# Stepwise mutation of a nanobody against a Eubacteriales relaxase domain protein

The starting design is a 117-residue nanobody (VHH) that the model cannot place with confidence on its target, a relaxase/mobilization nuclease domain-containing protein from Eubacteriales. All structures and binding effects described here are computed, not measured.

Target sequence, possibly one domain of the protein: MAVNKTINKRTNTHGAMRNCIEYVLRQDKTSELLTYVTGPYCHNEINYDLVYRTFLEEKKMWNKDTGRMYAHNIISWHKDEQITPEQAFEFGKEFAENWFSGFQTLVAVHKDKDHIHCHLVTNSVSYEDGRK

Starting nanobody: QVQLQESGGGLVQPGGSLRLSCAASGSSSSILFAGWYRQAPGKQREPVAISISEDNLFYAEPVKGRFTISRDNAQNKVYLQMNSLKPEDTAVYYCWLLLRSSTPSSWGQGTQVTVSS

Backbone model:
């Protein structure tokens, strides 16, 4: 059974945002890593520094570099659901593009022993119009 | 090769109801993920409802409380029950499915829904 979890930890500092992005992108050491970023940035390369900087610059551009910095959602499937990392990734891309439209979202799929996890890290400021 | 066929669209008065249906053919595999999207003239396609499982459902804010996504896994069908329809719901509605045996996902051809007095 698929489970959606929103991570409700302190998300109001630049350091927390950087660490979350780095964490999500570094969990590819033991599983096949599939990554994608929505929006107008990072088209040729995805690494944590570039994603972090584009998140930050969007906030500065709209003068909204206060409060919540990002949202972190995880959708998980137990191994008994017999989903592949590629299927989870396709869902994650479609979900991010359509449900978080206008907000830069990092999508990464990780596999552990019992689960496949689709991580979604979404900027708190829209690249379209600066809304929160 | 999987093919999707939407049905149930049409013209309806404000406040009315429609039930959209989406049938998958060309595969006996069960539905893993299902969704409904819509596109109004001159606008980008937007999400309406997504079913990750029978019990894990997501709805776009404008349709919460009015629309219900459901599925019939035995018939490989997905439904969208649309109640209390408004003129702003006018759009072509698309079915999106990912079957357990398939990658990539599949899209239907769309069915027109028009809400007007």
């Amino acid at each position: 059974m698929a489970v959606n979890k929103t991570i409700n930890k302190r998300t109001n500092t630049h350091g927390a945002m950087r660490n979350c992005i780095e964490y999500v992108l570094r969990q590819d050491k033991t599983s096949e890593l599939l990554t994608y970023v929505t929006g107008p940035y990072c088209h040729n390369e995805i690494n944590y520094d570039l994603v972090y900087r584009t998140f930050l610059e969007e906030k500065k551009m709209w003068n909204k570099d206060t409060g919540r910095m990002y949202a972190h959602n995880i959708i998980s499937w137990h191994k008994d659901e017999q989903i592949t990392p590629e299927q989870a990734f396709e869902f994650g891309k479609e979900f991010a593009e359509n449900w978080f439209s206008g907000f830069q979202t990092l999508v990464a799929v990780h596999k552990d022993k019992d689960h496949i996890h689709c991580h979604l890290v979404t900027n708190s400021v829209s690249y379209e119009d600066g809304r929160k | 090769q999987v093919q999707l066929q939407e049905s149930g669209g049409g013209l309806v008065q404000p406040g009315g109801s429609l039930r959209l249906s989406c049938a998958a053919s060309g595969s006996s595999s069960s539905i893993l993920f299902a969704g409904w999207y819509r596109q109004a003239p001159g606008k980008q396609r937007e999400p309406v409802a997504i079913s990750i499982s029978e019990d894990n459902l997501f709805y776009a804010e404008p349709v919460k409380g009015r629309f219900t996504i459901s599925r019939d896994n035995a018939q490989n069908k997905v439904y969208l029950q649309m109640n209390s329809l408004k003129p702003e719901d006018t759009a072509v509605y698309y079915c999106w499915l990912l079957l357990r045996s398939s990658t990539p996902s599949s899209w239907g051809q769309g069915t027109q829904v028009t809400v007007s007095s």

Numbering is sequential along each chain rather than by an antibody scheme. Each step mutates the baseline, the best design so far, and is compared with it. All mutations are in the binder.

Step 1. F33M replaces an aromatic ring in CDR1 with a flexible thioether. Phe33 has no assignable contacts, since the baseline lacks a reliable pose. With F33M, the predicted association with the target seems to deteriorate. The mutant's placement is also uncertain, so contacts offer no explanation, and Phe33 stays.

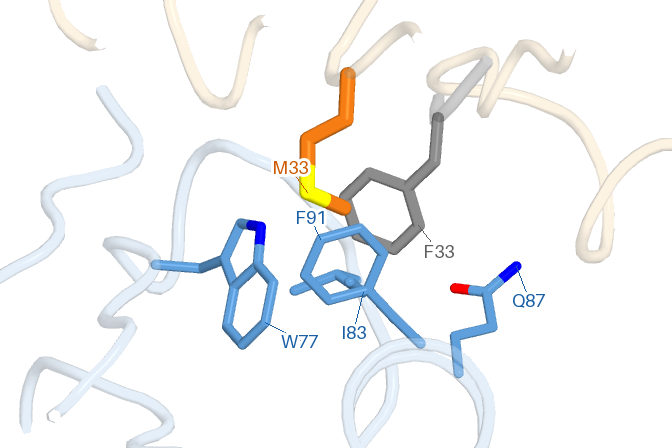
F33M near target Trp77, Ile83, Gln87 and Phe91, with the old side chain in gray, the new one in orange and target residues in blue. The close-ups each come from a single predicted structure, whose polar contacts are dashed; the description keeps to bonds found in a majority of the models.

Step 2. R100S exchanges a long, positive CDR3 side chain, whose partners are undefined, for a small hydroxyl. Computationally, the mutant binds unfavorably compared with the baseline. No dependable pose emerges to show why, and Arg100 is retained.

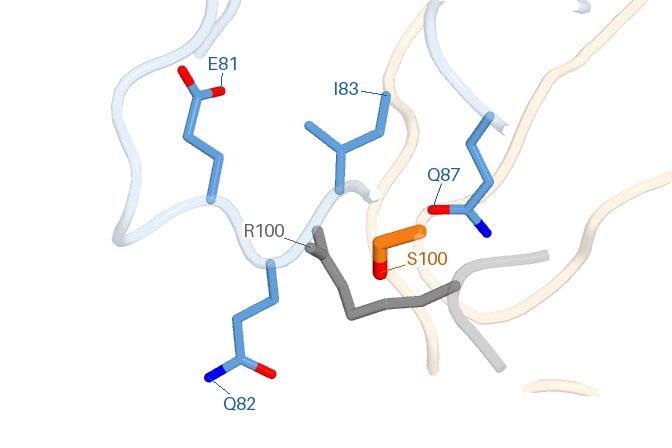
R100S near target Glu81, Gln82, Ile83 and Gln87.

Step 3. I50D puts a carboxylate in place of a CDR2 isoleucine that has no established contacts. Adding I50D should make binding weaker. The complex remains unsettled. Burying a charge is generally costly, but that cause cannot be confirmed here, and the mutation is dropped.

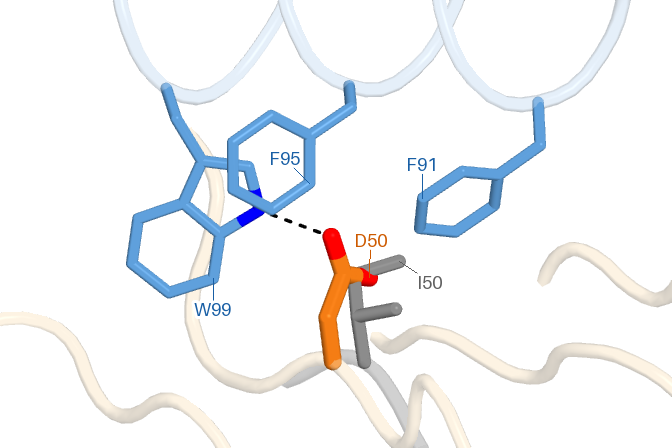
I50D near target Phe91, Phe95 and Trp99.

Step 4. S28D adds a negative charge to CDR1, while N56L replaces a CDR2 amide with a hydrophobic side chain. Neither original residue has defined partners. What the pair produces in the model is much tighter binding, and both mutations enter the baseline. The nanobody now has a credible pose, in which Leu56 lies against Ala2, Val3 and Asn4 of the target's N-terminal strand and Asp28 makes no persistent contact. Nonpolar packing on the strand may help, but the gain cannot be assigned to either mutation alone.

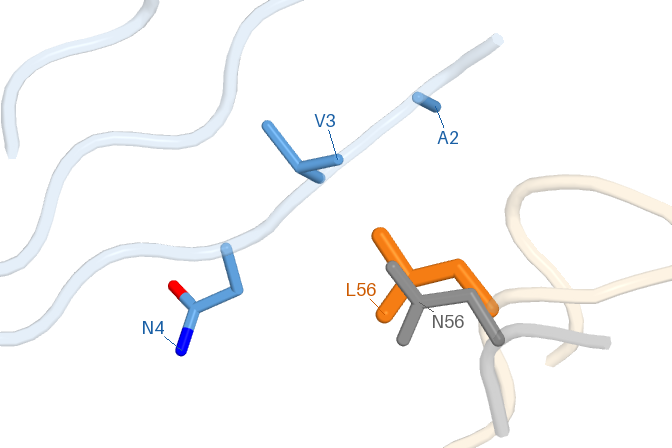
N56L beside target Ala2, Val3 and Asn4.

Step 5. L56N and F58I are made together in CDR2. Leu56 covers target Ala2, Val3 and Asn4, and Phe58 rests on target Asn4, Phe95 and Trp99. With both mutations, the predicted association seems to hold, and the baseline is unchanged. Asn56 touches only Ala2 but hydrogen-bonds to its backbone, while Ile58 keeps the partners of the phenylalanine. The hydrogen bond may offset the lost packing, which cautions against crediting step 4 to leucine alone.

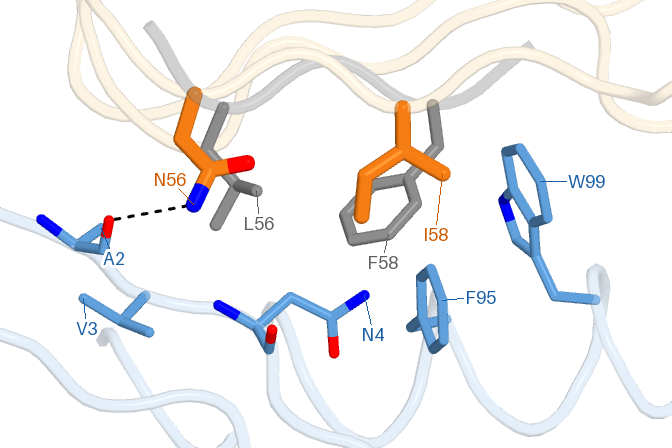
F58I and L56N with target Ala2, Val3, Asn4, Phe95 and Trp99.

Step 6. I52Y enlarges a CDR2 residue nestled against target Ile75, Trp77 and Phe91. It is paired with L98S, which shortens a CDR3 residue lying on target Gln87 and Glu90. Computationally, this binder compares very unfavorably with the baseline and is discarded. It no longer docks convincingly. Tyrosine may crowd the hydrophobic patch, or serine may leave a gap over the helix, and the two effects are not separable.

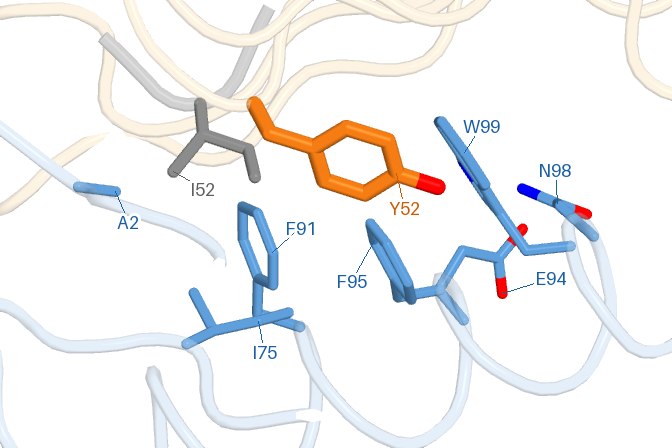
I52Y among target Ile75, Phe91, Phe95, Trp99 and neighboring residues.

Step 7. S53P and Y59D alter CDR2 residues that only graze the target, at Ala2 and Trp99 respectively. Adding them should make binding far weaker, so neither is kept. The pose becomes unreliable, which the loss of such light contacts hardly explains. Proline may distort the loop, or removing the tyrosine ring may unsettle the nanobody itself.

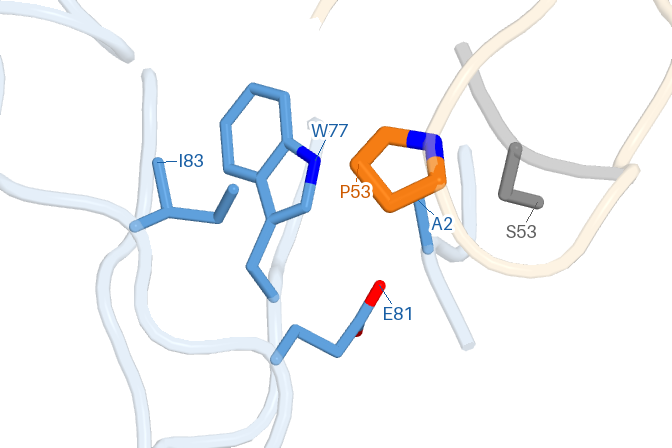
S53P near target Ala2, Trp77, Glu81 and Ile83.

Step 8. F33I substitutes a β-branched side chain for the CDR1 ring, which in this baseline contacts target Trp77, Ile83 and Phe91. What F33I produces is a large predicted gain in binding, and it joins the baseline. Ile33 packs only on Phe91, and the backbone of binder Leu99 gains a hydrogen bond to target Gln87. A compact side chain may let CDR3 settle more closely. The methionine result, although from an earlier background, suggests that removing the ring is not enough.

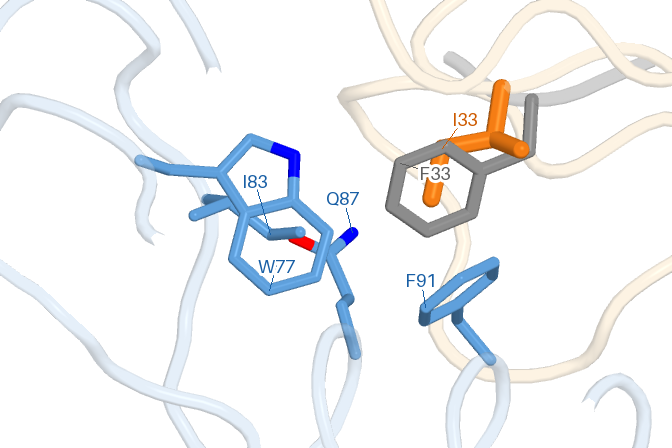
F33I with target Trp77, Ile83, Gln87 and Phe91.

Step 9. P104K replaces a CDR3 proline that brushes target Glu90. With P104K, the predicted association seems to improve, and the mutation is carried forward. Lys104 also only brushes Glu90 and forms no salt bridge. Elsewhere, framework Tyr37 and Arg45 gain hydrogen bonds to target Trp99 and Asn98 respectively, and binder Leu98 gains packing on Glu90, while the Leu99 bond to Gln87 is lost. The benefit is probably indirect, from a freer loop or a positive charge near an acidic helix.

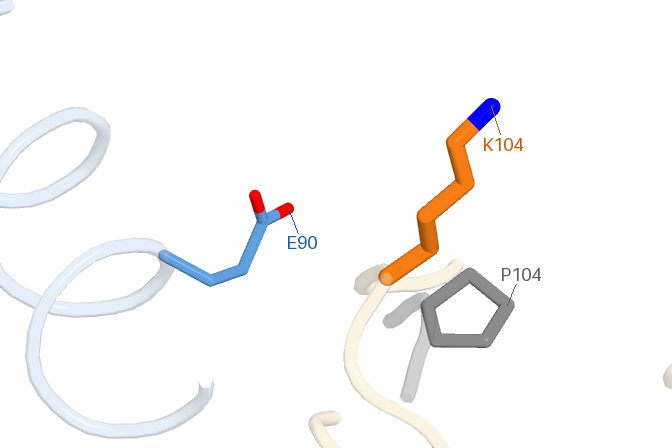
P104K beside target Glu90.

Step 10. L98P and S105L both alter CDR3. Leu98 packs on target Gln87 and Glu90, and Ser105 sits against Glu90, hydrogen-bonding to it through both backbone and side chain. Computationally, the double mutant binds far less favorably than the baseline and is set aside. No trustworthy pose remains. Leucine cannot supply the hydroxyl bond, and proline may disrupt the loop's backbone, so either could be responsible.

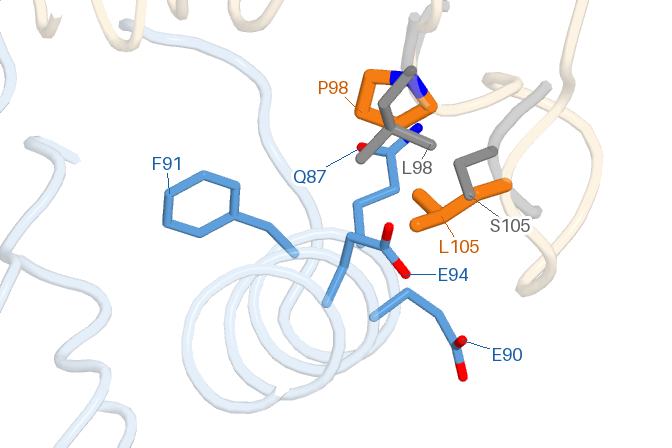
S105L and L98P facing target Gln87, Glu90, Phe91 and Glu94.

Step 11. L99S makes a hydrophobic CDR3 residue small and polar. Leu99 has only marginal contact with target Gln87. Adding L99S should leave binding about the same, and the baseline stands. Ser99 hydrogen-bonds to Gln87 through its backbone, which requires no particular side chain. The leucine therefore appears to contribute little.

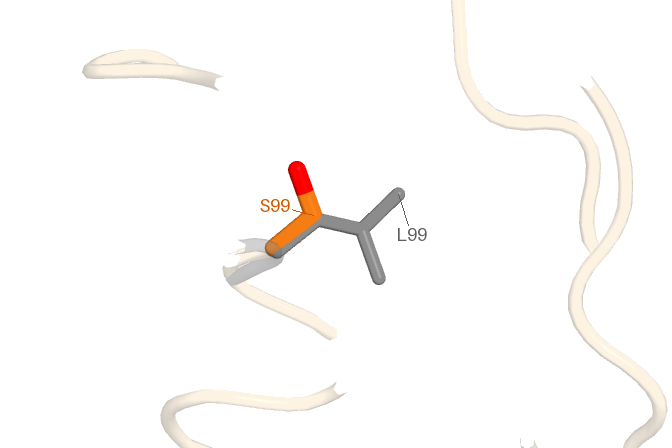
L99S, with no target residue close enough to be drawn.

Step 12. S53A removes a hydroxyl from a CDR2 residue skimming target Ala2 and Glu81. S102I adds bulk to a CDR3 residue whose backbone hydrogen-bonds to target Gln87. What the pair produces in the model is essentially unaltered binding, and it is not adopted. Both positions keep their contacts, which probably depend little on the side chains. Binder Ile52 gains a backbone hydrogen bond to target Trp77, and binder Asp55 reaches target Met1 and bonds to the Ala2 backbone, without evident benefit.

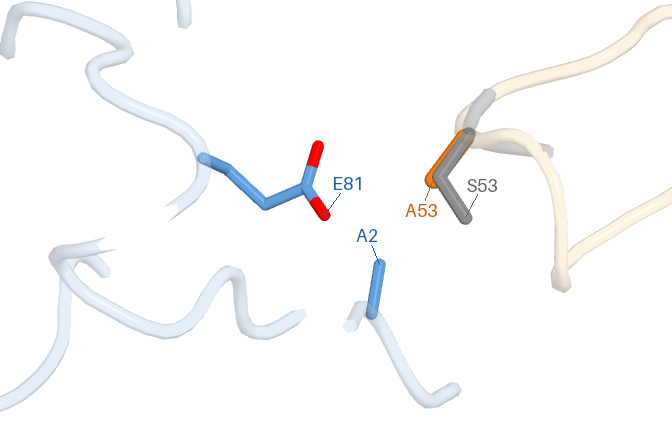
S53A near target Ala2 and Glu81.

Step 13. D55M removes a negative charge from a CDR2 position with no stable target contact in the baseline. With D55M, the predicted association seems to hold. Met55 finds no lasting partner either, consistent with a peripheral position, and Asp55 remains.

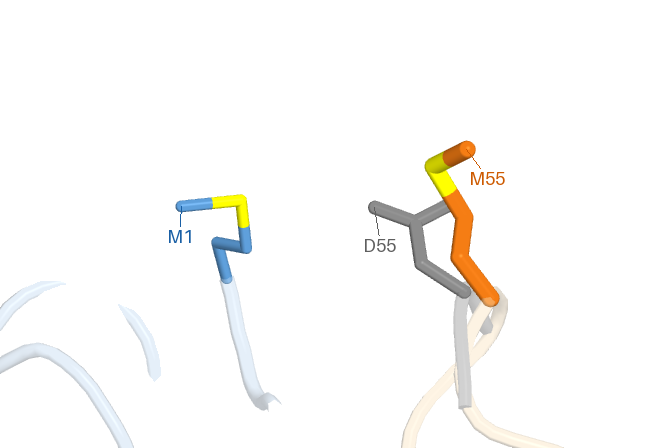
D55M near target Met1.

Step 14. I33L moves the branch point of the CDR1 side chain that packs on target Phe91. Computationally, the mutant binds unfavorably compared with the baseline, so Ile33 is kept. Leu33 still meets Phe91, and binder Ile52 gains a backbone hydrogen bond to target Trp77, so the contacts do not explain the decline. Taken with the phenylalanine and methionine results, it suggests that β-branched shape matters here beyond hydrophobicity.

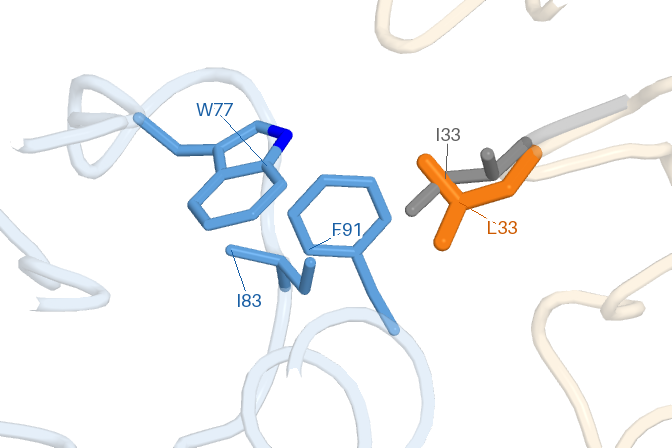
I33L with target Trp77, Ile83 and Phe91.

Step 15. F58D puts a carboxylate in place of the CDR2 ring resting on target Asn4, Phe95 and Trp99. Adding F58D should make little difference to binding, and the baseline is retained. Asp58 touches only Trp99, while binder Trp96 gains packing on target Phe91 and the Ile52 backbone bonds to target Trp77. These adjustments may compensate. Together with step 5, the result suggests that position 58 needs no aromatic ring.

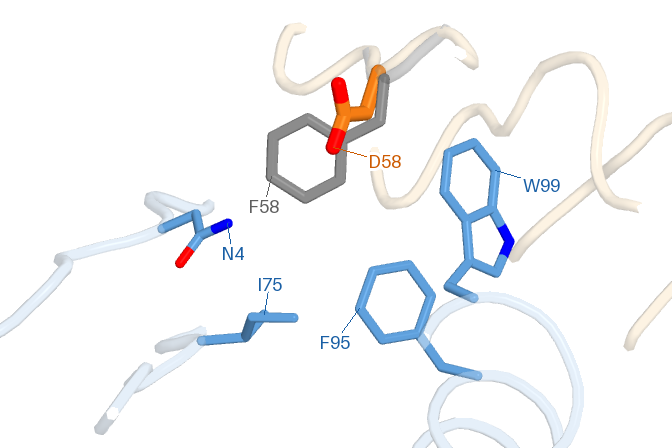
F58D with target Asn4, Ile75, Phe95 and Trp99.

Step 16. L98R introduces a long, positive side chain where the CDR3 leucine lies on target Gln87 and Glu90. What L98R produces is much weaker predicted binding, and it is rejected. Arg98 packs on Glu90 and Phe91 and forms a salt bridge with Glu94, while binder Trp96 gains packing on Phe91 and a hydrogen bond to Glu94. However, binder Tyr37 switches its hydrogen bond from target Trp99 to Asn98, Arg45 loses its bond to Asn98, and Thr103 leaves target Glu86. Arginine seems to shift the interface at a cost the salt bridge cannot repay.

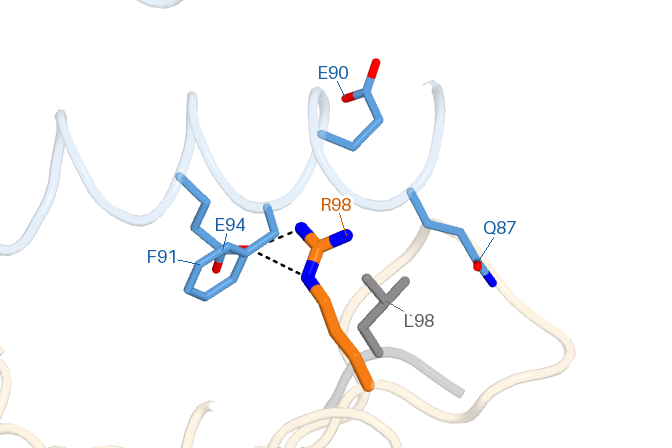
L98R facing target Gln87, Glu90, Phe91 and Glu94.

The best design carries S28D, F33I, N56L and P104K. It has a confidently modelled interface and is predicted to bind far better than the starting nanobody.

Final sequence: QVQLQESGGGLVQPGGSLRLSCAASGSDSSILIAGWYRQAPGKQREPVAISISEDLLFYAEPVKGRFTISRDNAQNKVYLQMNSLKPEDTAVYYCWLLLRSSTKSSWGQGTQVTVSS

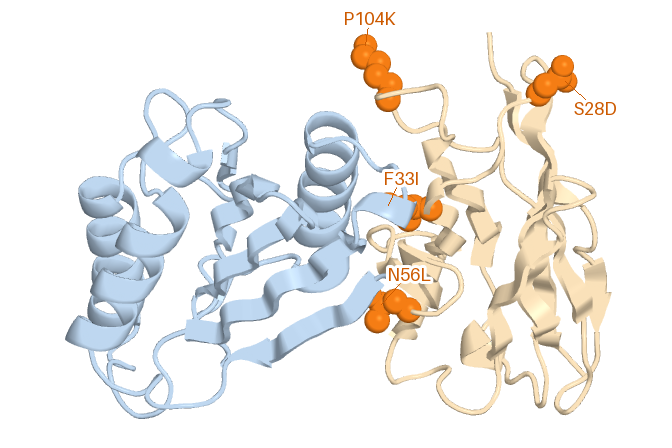
The final complex, with the target in pale blue, the binder in pale orange and side chains that differ from the start as orange spheres.

On this target, the predictions favor aliphatic side chains over the hydrophobic patch formed by Ile75, Trp77, Phe91, Phe95 and Trp99. Binder Ile33, Ile50 and Ile52 supply these, with the clearest evidence for isoleucine at position 33. Leu32 covers target Ile83 and Gln87, and Leu56 meets the N-terminal strand, although asparagine may also serve there.

Along the target's helix, the favored arrangement combines packing with hydrogen bonds. Binder Leu98 lies on Gln87 and Glu90, Trp96 on Glu94, and Thr103 on Glu86. The Ser105 hydroxyl bonds to Glu90, the backbones of Arg100 and Ser102 to Gln87, and Arg100 also to the Glu81 backbone. Framework Tyr37, Arg45 and Pro47 hold target Asn98 and Trp99. Lysine is preferred to proline at binder position 104, while positions 55, 58, 99 and 102 appear tolerant.

The predictions argue against arginine at position 98, despite the nearby glutamates, and against phenylalanine, methionine or leucine at 33. They also disfavor aspartate at 50 and serine at 100, though both were tested only without a reliable pose. I52Y with L98S, S53P with Y59D, and L98P with S105L are strongly disfavored as pairs, with individual responsibility unresolved.